Interviewer: The site on competence protein ComFB, from Spirochaetota, mixes greasy helical side chains with charged residues and exposed loop backbone. How does an antibody Fv satisfy them together?

The target sequence is: MSIKDSYDFQNLVNETERLVLEHLEKELQKDYAKDFCKCQECVLDMAAYALNSLKPVYRVSLLGKLYAHNLDDTEYGEEVSSAVRKAVLKIAENPSHD

The starting heavy and light chains, each numbered sequentially, are: VH: EVKLVESGGGLVQPGGSLKLSCATSGFTFSKSTMYWVRQNSEKRLEWVAFIFGKTGIAFYADIVKGRFTISRDNAKNTLYLQMSRLKSEDTAMYYCTRAGDTILPTGILVFFFEDWGQGTLVTVSA VL: DIQMTQTTSSLSASLGDRVTISCRASQDIVKNVNWYQQKPDGTVKLLIFYASNLASGVPSRFSGSGSGTDYSLTISNLEQEDIATYFCQQDYDVSQTFGGGTKLEIL

Computed backbone of the complex, before any changes:
Amino acid sequence: MSIKDSYDFQNLVNETERLVLEHLEKELQKDYAKDFCKCQECVLDMAAYALNSLKPVYRVSLLGKLYAHNLDDTEYGEEVSSAVRKAVLKIAENPSHD
Amino acid sequence: EVKLVESGGGLVQPGGSLKLSCATSGFTFSKSTMYWVRQNSEKRLEWVAFIFGKTGIAFYADIVKGRFTISRDNAKNTLYLQMSRLKSEDTAMYYCTRAGDTILPTGILVFFFEDWGQGTLVTVSA
Amino acid sequence: DIQMTQTTSSLSASLGDRVTISCRASQDIVKNVNWYQQKPDGTVKLLIFYASNLASGVPSRFSGSGSGTDYSLTISNLEQEDIATYFCQQDYDVSQTFGGGTKLEIL
């Protein structure tokens, strides 16, 4: 008997996580990041670092799903890109291989 | 100051075509989601179509799908609605609207029709 | 499509009154409802978004409330300029629908 059995969470979706992962994938393919460590732990740390620096965006509607996919056209998309770049640089200085 | 000015309405016979325009100023058009919303003679409001800014991806109400095409020219800050195979039930005042969205303090993304034009009248009559 | 019902199509009230306009959705819309004012000259303006958030520049005598399927717009201390038709609109679904409107007249 979880809270998910008692309430409908179908449309409570954190869209920031999706955006961060999409941006991180593209950022790690850039020339400056070519030789950075991309192990499981470092990539997870990069994602977590970026996520912790962003105000998350949630949708609670079906229309919100469409708008959330358009967030890259907004100032928020620029914030995500900046947070991901900083995370890549930060973790590259302090790799997670311990 | 946001301005939305519709034009291109008029009288057309059933089966005919018409192209509406909406000239815009006072906001960054290329980043704005834009809608056409219509109001019939019984004063009922219906969304018709919307189009996202940069991607240009468009969505249509079922009743106009396949007959209407929404488009935008970001260089001219102008929204369009190409209407084809017009029917009497398409008779309405057509409003250009700018959709607003914001993120609430709780992090929830919300939307609304923030700015409305004055409308342009389309009459489909034999 | 989600049906939005405003059962009261016309309302008469006096200056200074408090009125409540109701809107019911055919399913739970999780507060995804907006309210619009259409003046007699046809101009339309946003009043309330996401059930209860006041739009910029809208007087505080307007307020919105509700949850689930039942929503309302309240206008306190009615003024002459409040003569208009009021529409609710859901944006829970991609197919966004409006209520039929409630016309407010001042005696």

Designer: It has to cover nonpolar surface without leaving buried polar groups unpaired. Every effect described here rests on how a model rates a predicted interface, so structures and outcomes alike are computed, not measured.

Interviewer: What comes of heavy Thr102 to Val and Pro105 to Asp, in CDR-H3, with light Tyr92 to Phe, in CDR-L3?

Designer: This mutant outperforms the start in silico and becomes the working design. Phe92 trades a hydrogen bond to target Asn11 for packing, keeping its contacts with target Ser61, Leu62 and Leu63. Asp105 only grazes target Lys55, where proline made a backbone hydrogen bond, and position 102 has no steady contact either way. No single mutation can take the credit.

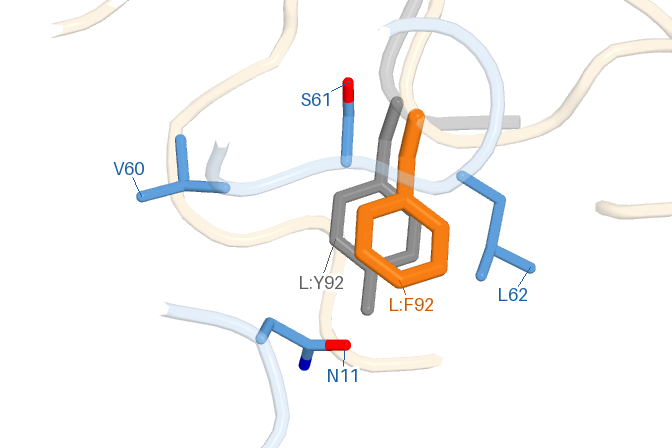
Light Tyr92 to Phe near target Asn11, Ser61 and Leu62, with the old side chain gray, the new orange and the target blue. Here and below, any dashes link polar atoms that lie close in one sampled model; the text goes by what most predictions agree on, which may be fewer bonds.

Interviewer: And light Phe92 to Gln?

Designer: It underperforms the working design in silico. Packing on target Asn11 and Leu62 disappears, as do the backbone bond to target Leu63 and light Asn32's bond to target Val60. An aromatic ring probably steadies this corner.

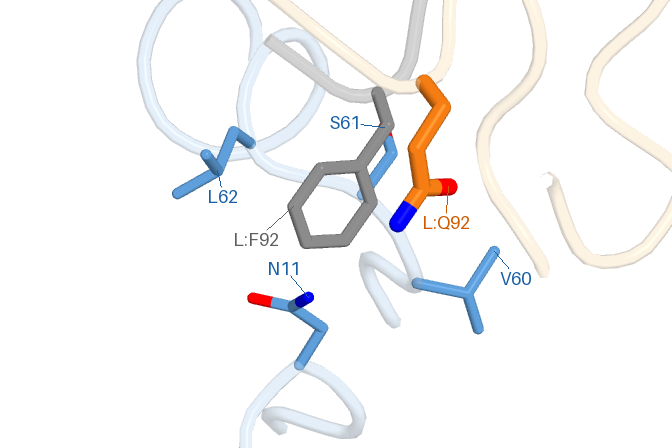
Light Phe92 to Gln near target Asn11, Val60, Ser61 and Leu62.

Interviewer: What about heavy Asp101 to Thr and Phe113 to Leu, both in CDR-H3?

Designer: The pair outperforms in silico and is carried forward. Thr101 packs against target Tyr67, which aspartate hardly reached, while position 113 stays without steady contact. Heavy Phe50 and Leu109 gain packing on target Leu63 and Ala68, respectively. Removing a charge beside the ring may help, though neither mutation is isolated.

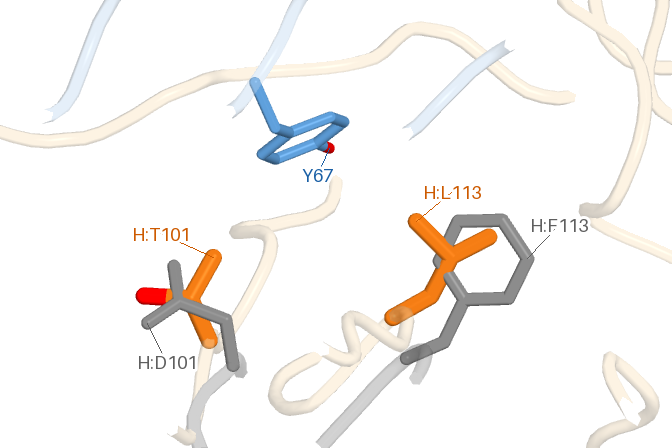
Heavy Asp101 to Thr and Phe113 to Leu, with target Tyr67.

Interviewer: Heavy Thr33 to Val, in CDR-H1, with light Asp91 to Glu, in CDR-L3?

Designer: In silico, that underperforms. Valine meets target Tyr67 as threonine does, and Glu91 now packs on target Leu63, but light Phe92 loses target Asn11. Pressing a carboxylate toward leucine could be costly.

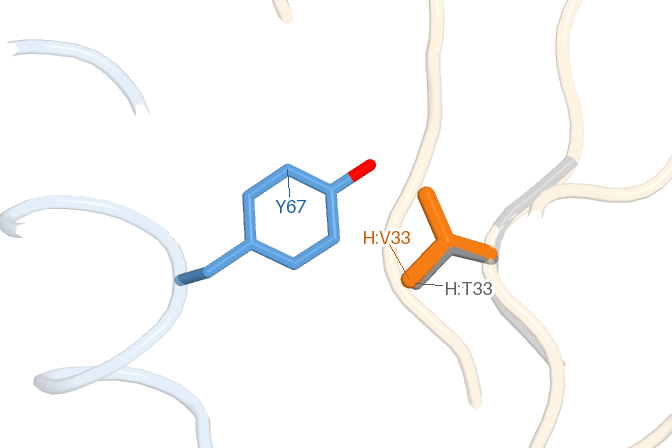
Heavy Thr33 to Val beside target Tyr67, with the old binder laid onto the new pose.

Interviewer: How do heavy Thr33 to Gly, heavy Phe59 to Tyr in CDR-H2, and light Asp93 to Glu fare?

Designer: They underperform in silico. Tyr59 retains packing on target Leu66, and light 93 remains peripheral. Glycine has no side chain to lay against target Tyr67, a plausible cost despite new contacts elsewhere.

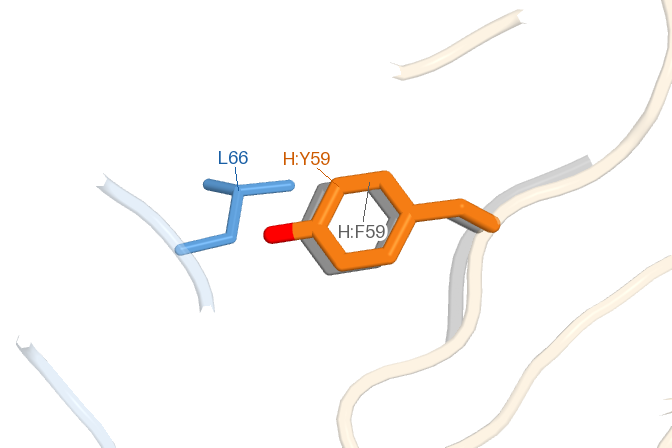
Heavy Phe59 to Tyr beside target Leu66.

Interviewer: And heavy Lys54 to Ser, in CDR-H2?

Designer: Serine outperforms lysine in silico and joins the working design. The backbone hydrogen bond to target Asp73 persists, and a second hydrogen bond replaces lysine's packing. Heavy Lys31 also settles against Asp73. A short hydroxyl seems to suit this carboxylate better than a long, flexible cation.

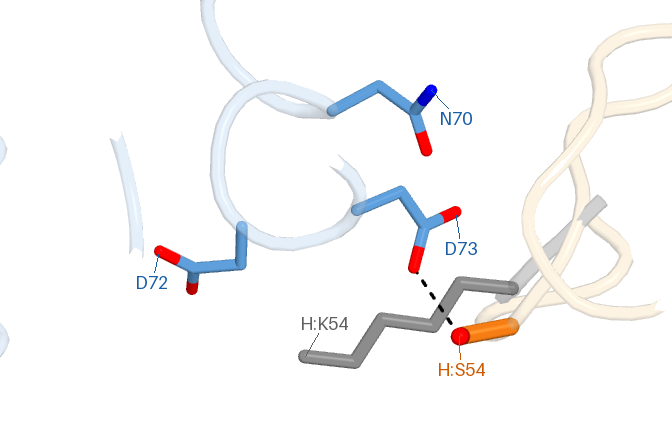
Heavy Lys54 to Ser near target Asn70, Asp72 and Asp73.

Interviewer: What of heavy Phe50 to Met, in CDR-H2, with Gly107 and Leu109 to Trp, in CDR-H3?

Designer: That mutant underperforms badly in silico. Met50 still meets target Leu63, and both tryptophans keep backbone bonds to target Tyr58. Trp107 adds packing on target Lys55, Pro56 and Tyr58, while Trp109 gains target Val57 and Thr74 but loses Leu71. Heavy Asp105 and Lys31 lose contacts too. The bulk may distort the fit, although the contacts hardly explain so large a drop.

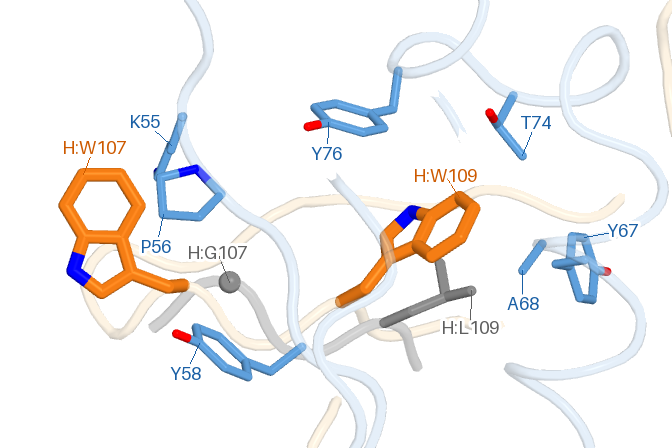
Heavy Leu109 to Trp and Gly107 to Trp near target Lys55, Pro56, Tyr58, Tyr67 and Ala68.

Interviewer: Light Asn32 to Thr, in CDR-L1?

Designer: It roughly ties in silico, so asparagine stays. The hydrogen bond to the backbone of target Val60 goes, along with some packing by light Tyr50 and Phe92. Those contacts appear dispensable here.

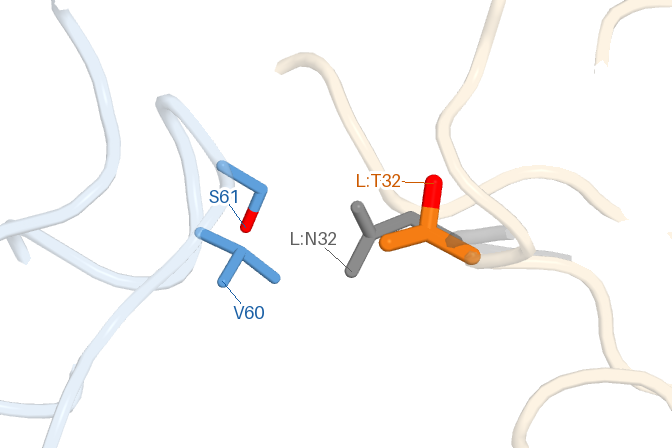
Light Asn32 to Thr near target Val60 and Ser61.

Interviewer: What happens with heavy Phe111 to Val, in CDR-H3, and light Asp91 to Ser?

Designer: Together they underperform by a wide margin in silico. Light 91 is marginal before and after. Val111 reaches target Leu63 and Tyr67 but no longer Gly64. Glycine leaves a hollow on a helix, which a ring probably fills better than valine.

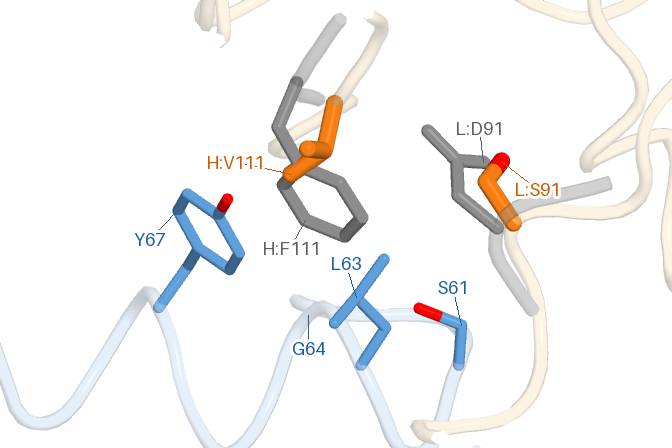
Heavy Phe111 to Val and light Asp91 to Ser near target Ser61, Leu63, Gly64 and Tyr67.

Interviewer: Heavy Ser30 to Tyr, in CDR-H1, with Phe52 to Val and Ser54 to Arg, in CDR-H2?

Designer: This combination underperforms in silico. Arg54 replaces serine's hydrogen bonds with a salt bridge to target Asp73, and Tyr30 finds no steady partner. Val52 gives up target Leu66 and Tyr67 and only brushes Asn70. The charge pair apparently cannot offset the losses.

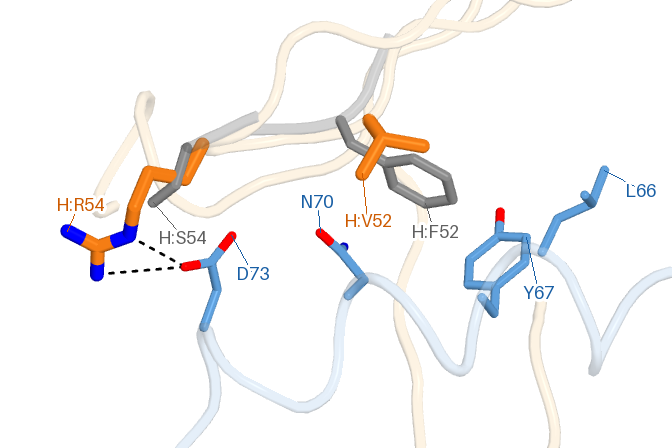
Heavy Phe52 to Val and Ser54 to Arg near target Leu66, Tyr67, Asn70 and Asp73.

Interviewer: And heavy Lys31 to Tyr, in CDR-H1, with Leu104 to Asp and Leu109 to Val?

Designer: The mutant underperforms severely in silico. No reliable pose emerges, so its contacts cannot be read. In the working design, Lys31 meets target Asp73, Leu104 skims target Lys55, and Leu109 packs on target Tyr67, Ala68 and Leu71. Valine may be too short there.

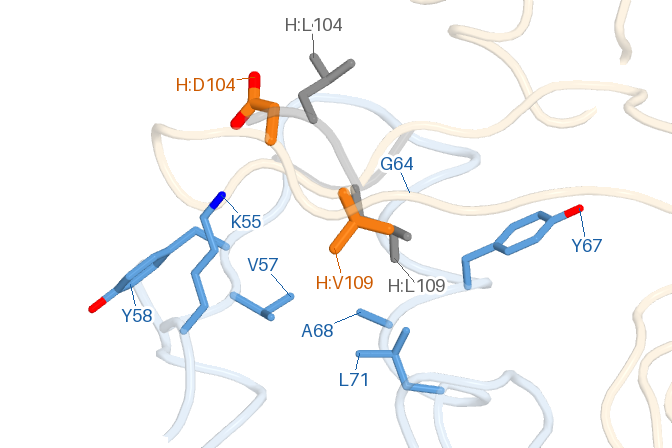
Heavy Leu109 to Val and Leu104 to Asp near target Lys55, Tyr58, Tyr67, Ala68 and Leu71.

Interviewer: How about heavy Tyr35 to Lys, in CDR-H1, with Leu109 to Gln?

Designer: In silico, it underperforms sharply. Lys35 preserves the hydrogen bond to target Tyr67, and Gln109 the backbone bond to target Tyr58. But Gln109 loses target Tyr67 and Ala68, and heavy Phe50, Thr101 and Phe111 all shed packing. Charged and polar replacements likely loosen this hydrophobic cluster.

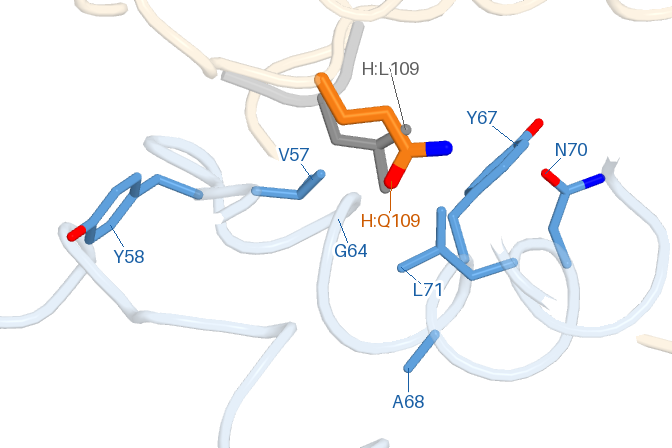
Heavy Leu109 to Gln near target Tyr58, Tyr67, Ala68 and Leu71.

Interviewer: Heavy Tyr35 to Leu and Gly107 to Pro, with light Gln96 to Leu, in CDR-L3?

Designer: These underperform steeply in silico. The pose is too uncertain to interpret. Leucine cannot make Tyr35's hydrogen bond to target Tyr67, and proline restricts a backbone that pairs with target Tyr58. Gln96's packing on target Leu63 may change too, so the cause is unresolved.

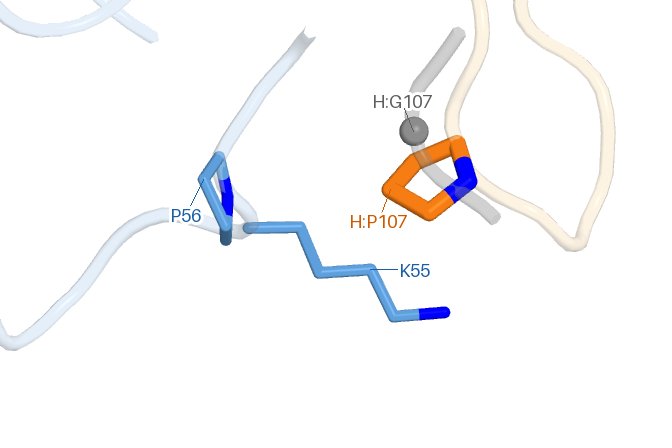
Heavy Gly107 to Pro near target Lys55 and Pro56.

Interviewer: What about heavy Lys31 to Arg with light Tyr50 to Leu, in CDR-L2?

Designer: The pair underperforms in silico. Arg31 keeps packing on target Asp73, adding a hydrogen bond to its backbone and a salt bridge to target Glu78. Leu50 loses target Val60, but that contact also vanishes in the light Thr32 tie, so the explanation is incomplete.

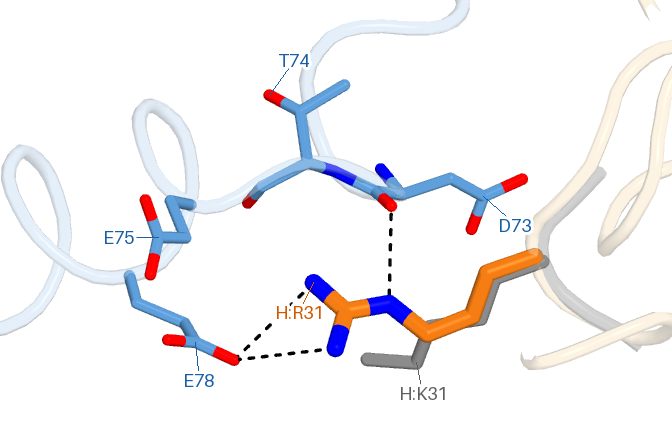
Heavy Lys31 to Arg near target Asp73, Thr74, Glu75 and Glu78.

Interviewer: And heavy Phe52 to Leu with light Phe92 to Tyr?

Designer: That underperforms in silico. Tyr92 restores the hydrogen bond to target Asn11, while Leu52 keeps target Asn70 but loses Leu66 and Tyr67. As with valine, the missing ring at heavy 52 is a likely cost, though not an isolated one.

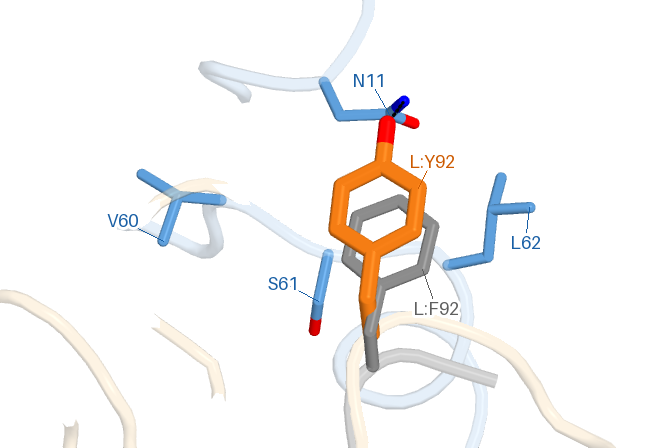
Light Phe92 to Tyr near target Asn11, Val60, Ser61 and Leu62.

Interviewer: Which design comes out best overall?

Designer: The one carrying heavy Ser54, Thr101, Val102, Asp105 and Leu113 with light Phe92. It far outperforms the start in silico, with a moderately confident predicted interface.

Its sequences are: VH: EVKLVESGGGLVQPGGSLKLSCATSGFTFSKSTMYWVRQNSEKRLEWVAFIFGSTGIAFYADIVKGRFTISRDNAKNTLYLQMSRLKSEDTAMYYCTRAGTVILDTGILVFFLEDWGQGTLVTVSA VL: DIQMTQTTSSLSASLGDRVTISCRASQDIVKNVNWYQQKPDGTVKLLIFYASNLASGVPSRFSGSGSGTDYSLTISNLEQEDIATYFCQQDFDVSQTFGGGTKLEIL

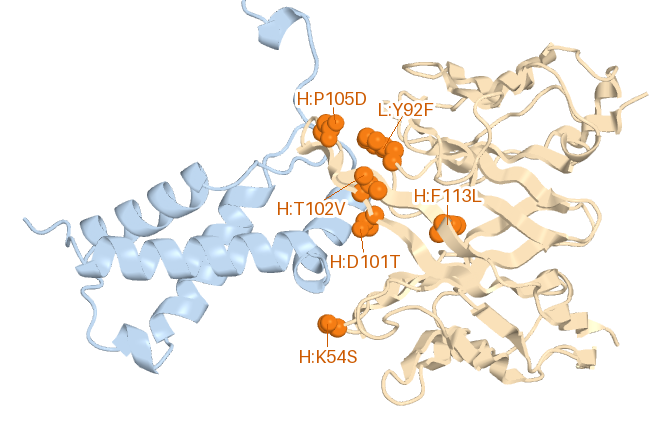
The final complex, target pale blue and binder pale orange, with side chains that differ from the start as orange spheres.

Interviewer: So what does this target want?

Designer: The predictions favor close packing over target Leu63, Leu66 and Tyr67: phenylalanine at heavy 52 and 111, leucine at heavy 109, and threonine at heavy 33 and 101, with heavy Tyr35 hydrogen-bonding to Tyr67. They favor backbone pairing from heavy Gly107 and Leu109 to target Tyr58. Single mutations give the clearest support, for an aromatic ring at light 92 and a small hydroxyl at heavy 54.

Mostly on the evidence of combined mutations, they disfavor shrinking the central rings, putting polar groups into the hydrophobic cluster, and placing tryptophan or proline where CDR-H3 pairs with target backbone. Extra salt bridges at the rim do not ensure stronger predicted binding.